Biochemist: This site on the cold-shock protein of Paenibacillus contaminans mixes exposed aromatic rings with acidic and basic side chains. How does a nanobody cover the greasy part while accommodating the charges?

The target sequence: MQKVKPKYTGTVTLYLRNRDYGFIRPDDGEVDVFVHYDDLQMTGIMSLRKGDRVAFDVRQDGKKTRAVNVEVS

The starting nanobody: QVQLQESGGGLVQPGGSLRLSCTASESMANIVLIGWYRQISGKERELVARITSEGSVTDYSDSVKGRFTITRDNTKNTVYLQMNSLKRGDTAVYYCNAWALRGRGAENIWGQGTQVTVSS

The two are predicted to dock like this:
Amino acid sequence: MQKVKPKYTGTVTLYLRNRDYGFIRPDDGEVDVFVHYDDLQMTGIMSLRKGDRVAFDVRQDGKKTRAVNVEVS
Amino acid sequence: QVQLQESGGGLVQPGGSLRLSCTASESMANIVLIGWYRQISGKERELVARITSEGSVTDYSDSVKGRFTITRDNTKNTVYLQMNSLKRGDTAVYYCNAWALRGRGAENIWGQGTQVTVSS
């Protein structure tokens, strides 16, 4: 059974290695989505660079938002 | 809870200038991405400009490049949008938007908006 791909796609607009976070601009979204290194390491990603194409899901936990299940294309 | 307060809007003639300010109620150390969106009447809100907590990355929409400049003063918890060579098409409500770091996630916060009107 093939693994289900993340629901959204986008482009990394910012990643600050010294702060362990960045932002992804969704292809169909208005506002960039925050991503933290902790969630990147869960899918084996150690860093991102501006311009990387990614697939991801969005997790909303109260007022907090973050990208999860991130895959670099 | 973080609050954003915009100021500096008003009425200006075409070709004129305005400077918008957005002041955060929390230290800029926790405001990781901050900038400006605008809503032209009858349209969806659109990105205008953004700056990082470190001030090293600037994002401008094509419609404002060369005319608008975003800057940041962390000692005043304030971000500025210098708007030059204003056109009637720049008339909109301008909103400050910020991402505040909250542990492993972030909170997206909107200001209340400030009206900019470019008219004779």
């Amino acid at each position: 059974m093939q693994k289900v791909k993340p629901k959204y796609t986008g482009t990394v607009t910012l990643y600050l290695r010294n702060r362990d976070y960045g932002f992804i601009r969704p292809d169909d979204g208005e506002v960039d989505v925050f991503v933290h290194y902790d969630d990147l390491q869960m899918t084996g990603i150690m860093s991102l660079r501006k311009g990387d194409r990614v697939a991801f899901d969005v997790r909303q936990d109260g007022k907090k938002t973050r990208a999860v299940n991130v895959e670099v294309s | 809870q973080v609050q954003l307060q915009e100021s500096g809007g008003g009425l200006v003639q075409p070709g004129g200038s305005l400077r918008l300010s957005c002041t955060a109620s929390e230290s800029m150390a926790n405001i990781v991405l901050i900038g400006w969106y605008r809503q032209i009447s009858g349209k969806e809100r659109e990105l205008v400009a953004r700056i990082t907590s470190e001030g090293s990355v600037t994002d401008y929409s094509d419609s404002v490049k060369g005319r608008f400049t975003i800057t940041r003063d962390n000692t005043k918890n304030t971000v500025y949008l210098q708007m030059n060579s204003l056109k009637r098409g720049d008339t909109a409500v301008y909103y400050c938007n910020a991402w505040a770091l909250r542990g492993r996630g972030a909170e997206n916060i909107w200001g209340q908006g400030t009206q900019v009107t470019v008219s004779s």

Structural biologist: Every structure here, and every gain, loss or tie, is a computed estimate rather than a measurement. Numbering runs sequentially along each chain, with no antibody scheme. Initially, the binder's CDR1 and CDR3 loops cover target Y21, F23 and F34, while CDR2 forms salt bridges with target D32 and R19.

Biochemist: What does the swap V32F in the binder's CDR1 do?

Structural biologist: It ranks far worse. Valine rests against target Y21 and F23; phenylalanine keeps both and reaches F34, while binder R104 gains a salt bridge to target D39. Those gains don't explain the loss, though the ring may be too bulky here.

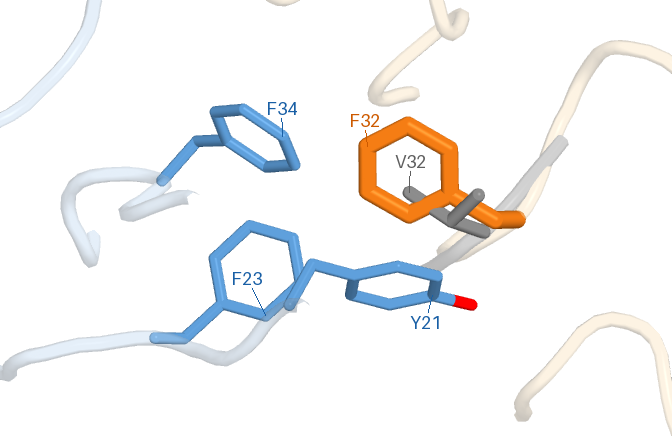
V32F beside target Y21, F23 and F34, with the old side chain gray, the new one orange and target residues blue. Here and below, any dashes link polar atoms that lie close in one sampled model; the discussion ignores those that don't recur across predictions.

Biochemist: And G55A+W99Y+A106L?

Structural biologist: Predicted binding is greatly reduced, so the starting design stays. In CDR3, W99 lay across target F23, V31, D32, F34 and T65, and A106 met F34 and hydrogen-bonded to T65, backbone to backbone. Binder G55 had no steady partner. The variant cannot be placed reliably, leaving the cause unclear.

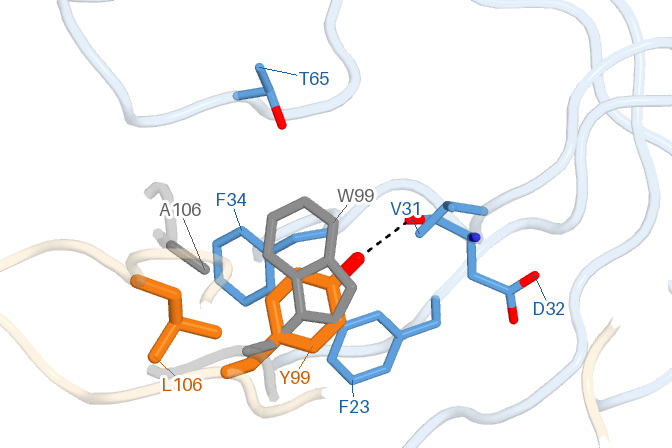
W99Y and A106L with target F23, V31, D32, F34 and T65.

Biochemist: What about G105S in CDR3?

Structural biologist: It ranks better and becomes the best design so far. Glycine only grazed target F34, T65 and R66. Serine sits against target K64 and hydrogen-bonds to the T65 backbone, and binder Y37 gains contact with target V31. A small polar side chain plausibly fastens the loop to this strand.

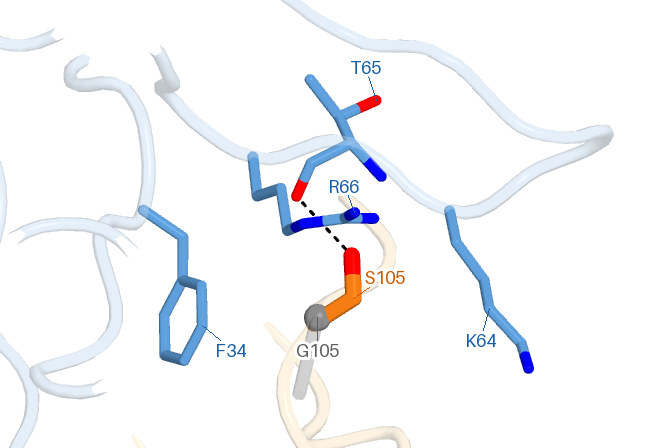
G105S with target F34, K64, T65 and R66.

Biochemist: How does L33M in CDR1 fare?

Structural biologist: Predicted binding is essentially unchanged, and leucine stays. Both side chains lean on target F23, suggesting that either supplies adequate hydrophobic cover.

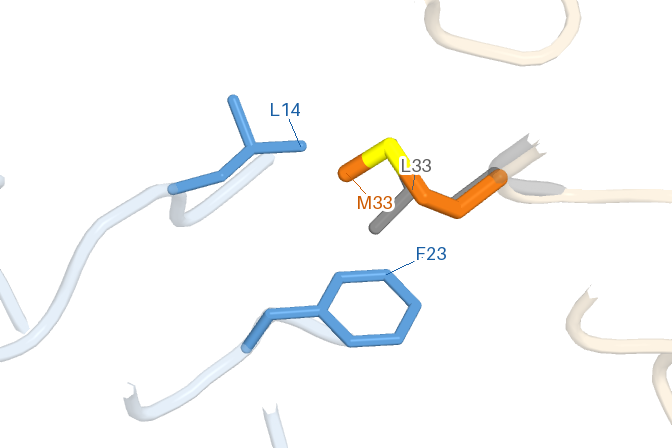
L33M with target L14 and F23.

Biochemist: Then W99Y+S105G+A106N?

Structural biologist: That design ranks worse. Tyrosine retains target F23 and D32 but gives up V33, F34 and T65. Glycine loses serine's hydrogen bond, while asparagine keeps alanine's contacts. Binder Y37 and R50 also lose their links to target V31 and T13, respectively. Undoing the helpful serine probably contributes.

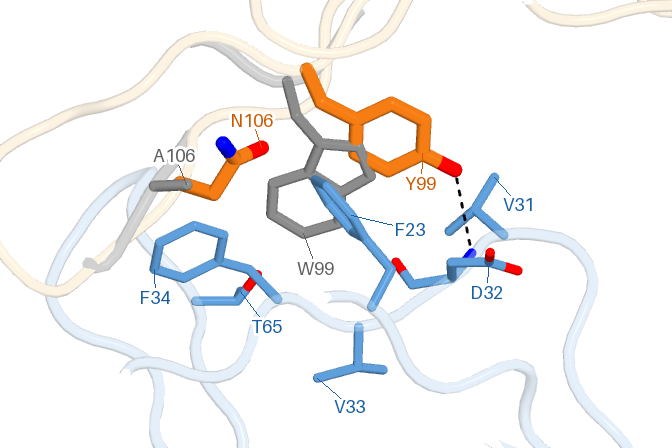
W99Y and A106N with target F23, D32, V33, F34 and T65.

Biochemist: What comes of V32I+A100L+R102V?

Structural biologist: Predicted binding is improved, and all three carry forward. Isoleucine adds target F34 to Y21 and F23. Phenylalanine reached the same rings, so shape may matter more than reach. In CDR3, position 100 still has no steady partner, V102 meets target K64 as arginine did, and E107 gains contact with K64. Removing a positive charge beside that lysine could help, but no swap is isolated.

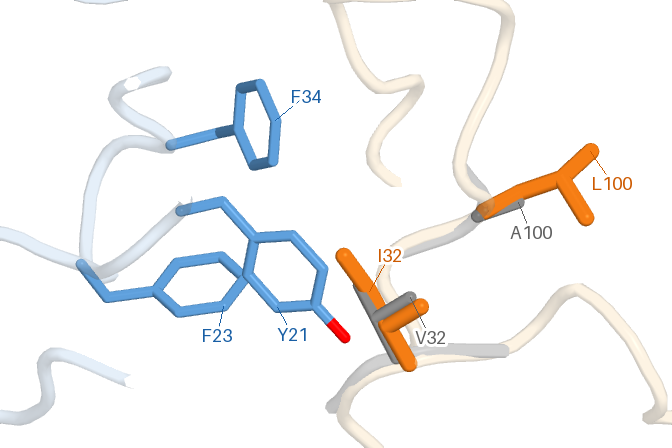
V32I and A100L with target Y21, F23 and F34.

Biochemist: And V57T in CDR2?

Structural biologist: It ranks about the same and isn't kept. Valine had no steady contact and threonine merely brushes target L14, consistent with a peripheral position.

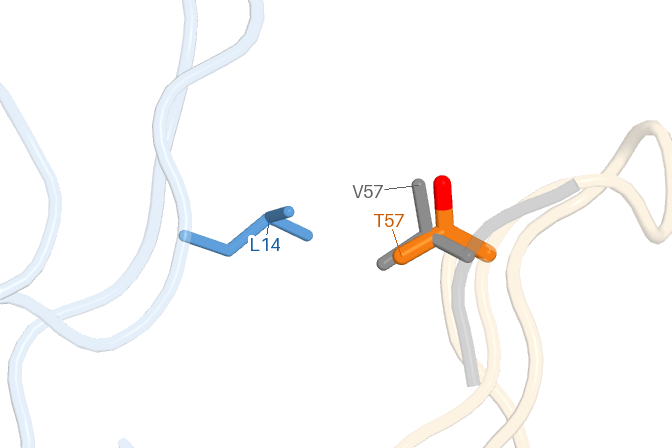
V57T with target L14.

Biochemist: What about V102R+S105G+A106T?

Structural biologist: Predicted binding is reduced. Arginine returns beside target K64, and glycine gives up serine's bond to target T65; threonine preserves alanine's contacts. Binder W99 also loses target F34 and T65, and binder E107 loses K64. The loop may be less well seated.

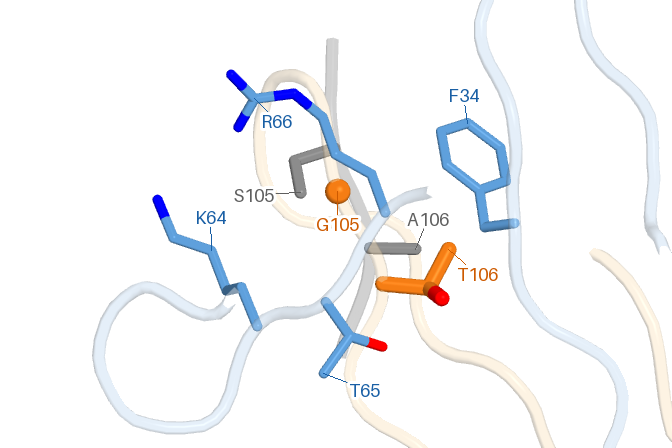
A106T and S105G with target F34, K64, T65 and R66.

Biochemist: How does W99Y+V102Q+S105L compare?

Structural biologist: It ranks worse than the best design so far. Tyrosine keeps target F23 and the hydrogen bond to D32's backbone but covers less. Glutamine adds a hydrogen bond to target K64, while leucine lies against K64 and R66 without serine's hydrogen bond. Binder T58 gains target L14, and binder E107 loses K64. Losing the hydroxyl could outweigh the additions.

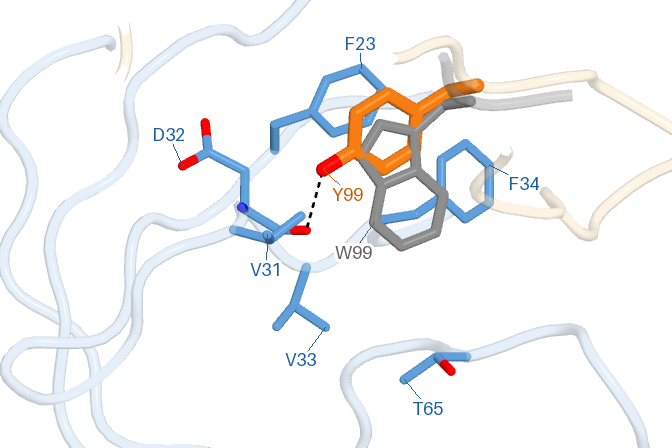
W99Y with target F23, D32, F34 and T65.

Biochemist: And V57T+W99Q+A106T?

Structural biologist: This ranks better, making it the best design so far. Glutamine keeps target F23 and the D32 backbone bond, shedding tryptophan's contacts with F34 and T65. Binder T106 retains alanine's partners, T57 skims target L14, and binder S105 shifts its hydrogen bond to target R66 from T65. A slimmer, polar residue at 99 may let the loop settle differently. Tyrosine had similar contacts, however, so contacts alone don't explain the gain, which belongs to the combination.

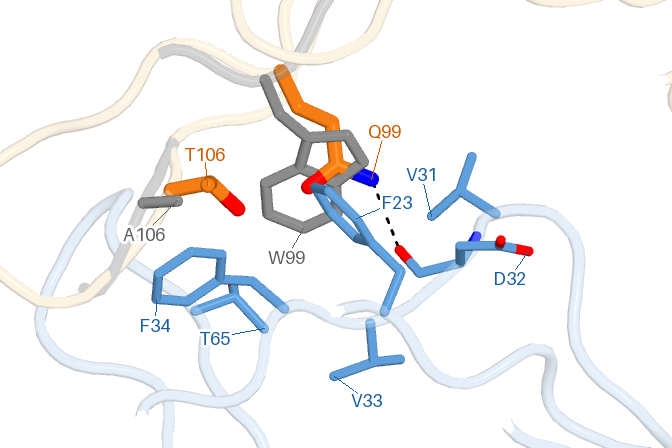
W99Q and A106T with target F23, D32, F34 and T65.

Biochemist: What does A29V do in CDR1?

Structural biologist: It leaves predicted binding about unchanged, so alanine stays. Neither residue engages the target steadily, which probably makes the extra bulk irrelevant.

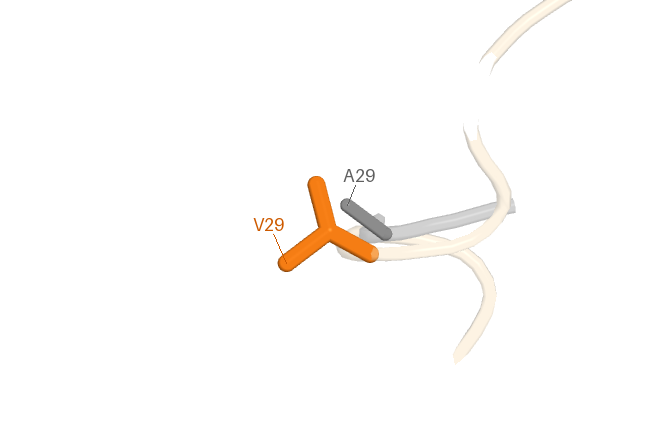
A29V, with no target residue near enough to draw.

Biochemist: What about I32L+N97E+T106V?

Structural biologist: The design ranks far worse. Leucine still meets target Y21, F23 and F34, position 97 in CDR3 still grazes target V31, and valine keeps threonine's partners. The contacts offer no explanation. Altered branching at 32, a new negative charge near target E30 and D32, or the missing hydroxyl at 106 could each matter.

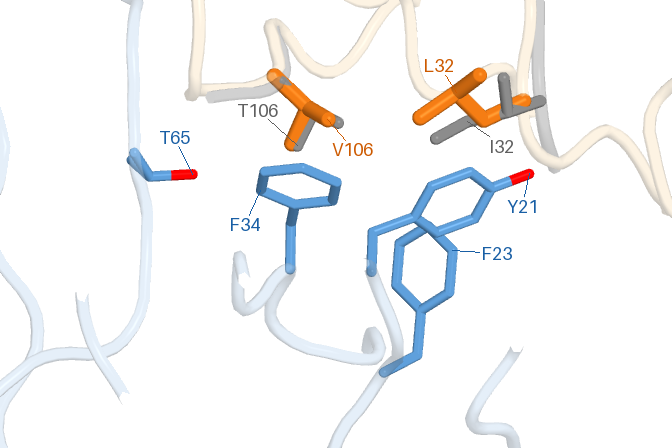
I32L and T106V with target Y21, F23, F34 and T65.

Biochemist: And T52S+Q99M+S105Q?

Structural biologist: Here predicted binding is reduced. Methionine touches target F23 and D32 but loses the backbone hydrogen bond, which its side chain cannot donate. Binder Q105 still bonds to target R66, and position 52 in CDR2 stays marginal to target L14. The lost bond is a plausible cause, though not an isolated one.

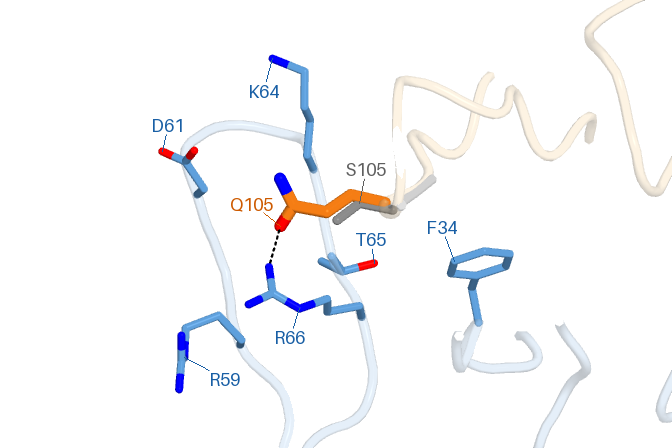
S105Q with target F34, K64, T65 and R66.

Biochemist: How does L33Y+T57R+V102I fare?

Structural biologist: It ranks far worse. Tyrosine adds target L14 to F23, arginine reaches target L16, and isoleucine keeps target K64. The backbone of binder R45 gains a bond to target E30, but binder D59 loses its salt bridge to target R25, and binder E107 loses K64. The larger side chains may nudge the nanobody away from useful pairings.

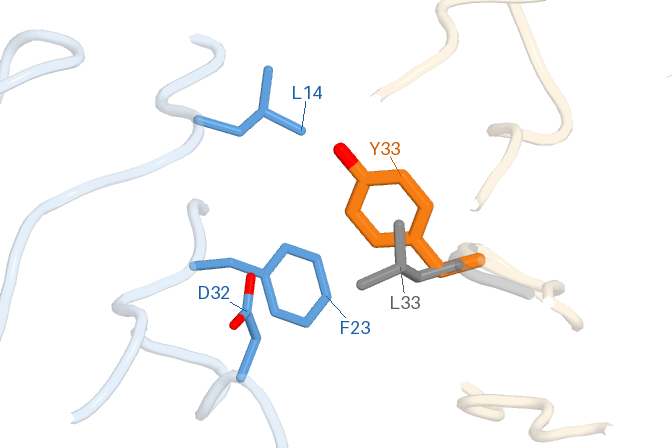
L33Y with target L14, F23 and D32.

Biochemist: What happens with L101T in CDR3?

Structural biologist: Predicted binding is reduced. Leucine covered target F34, whereas the shorter, more polar threonine finds no steady partner. Binder R104 gains a salt bridge to target D39 but also approaches the like-charged target R66. This single swap suggests that hydrophobic cover on F34 matters.

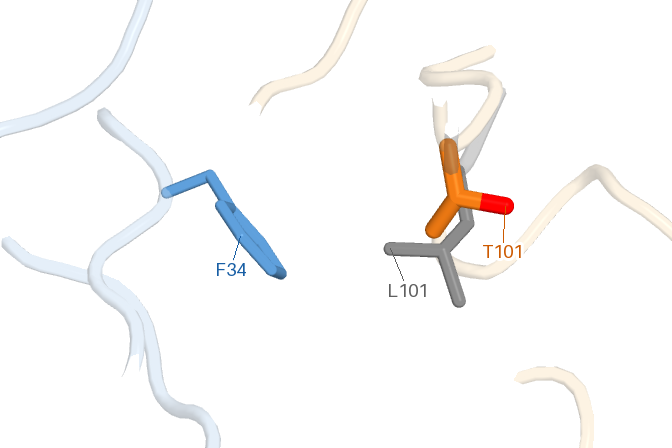
L101T with target F34.

Biochemist: And T52S+D59P+E107P?

Structural biologist: That ranks far worse. Previously, binder D59 paired with target R25, E107 lay against target K63 and K64, and T52 skimmed target L14. No dependable arrangement emerges for the variant, so its contacts are unknown. The prolines remove two negative charges near basic residues and could distort CDR2 and CDR3.

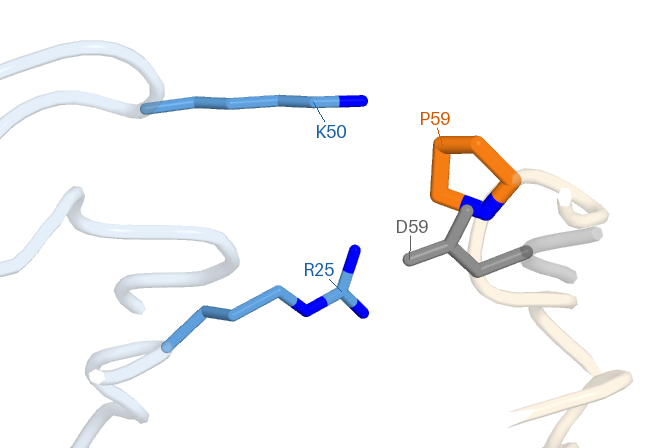
D59P, with the variant overlaid on the earlier design's pose, beside target R25 and K50.

Biochemist: What about R104K in CDR3?

Structural biologist: The two designs rank about level, and arginine stays. Either residue contacts target H36 and forms a salt bridge with target D38, so the shared positive charge seems sufficient.

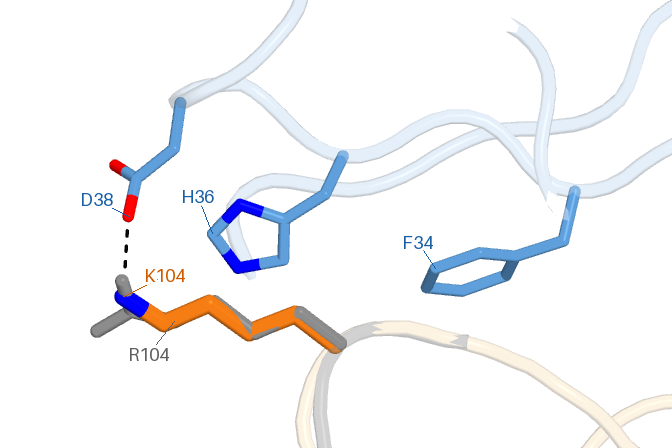
R104K with target F34, H36 and D38.

Biochemist: Which design is best overall?

Structural biologist: The one carrying V32I+V57T+W99Q+A100L+R102V+G105S+A106T. It ranks far better than the start, with a confidently predicted interface.

Its sequence: QVQLQESGGGLVQPGGSLRLSCTASESMANIILIGWYRQISGKERELVARITSEGSTTDYSDSVKGRFTITRDNTKNTVYLQMNSLKRGDTAVYYCNAQLLVGRSTENIWGQGTQVTVSS

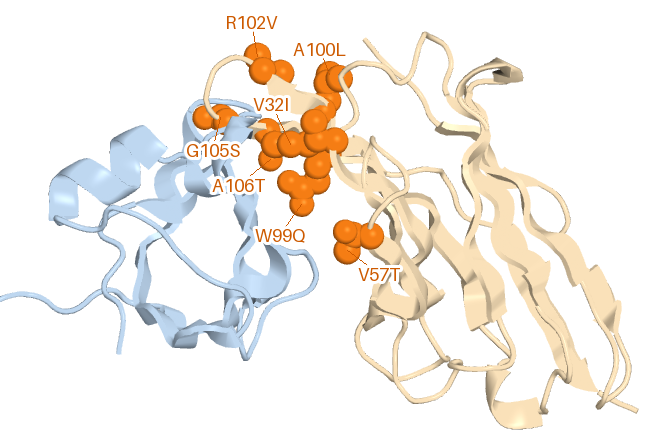
The final complex, with the target pale blue, the binder pale orange and side chains that differ from the start as orange spheres.

Biochemist: So what does this target want from a binder?

Structural biologist: The predictions favor aliphatic cover over target Y21, F23 and F34: isoleucine at binder position 32, leucine or methionine at 33, and leucine at 101. Beside that patch, they favor compact residues making hydrogen bonds. Binder Q99 bonds to the target's D32 backbone, S105 to target R66, and T106, through its backbone, to target T65. Of the retained swaps, only G105S shows a benefit alone.

Around the rim, the favored design pairs binder R45, R50 and R104 with target E30, D32 and D38, and binder E54 and D59 with target R19 and R25. Lysine also serves at 104, while binder V102 and E107 lie against target K64.

The predictions disfavor phenylalanine at binder position 32 and threonine at 101. Less certainly, because the swaps came in groups, they argue against tyrosine or methionine at 99, large residues at 105, added bulk at 33 and 57, and prolines at 59 and 107. Fit appears to matter more here than simply touching more of the target.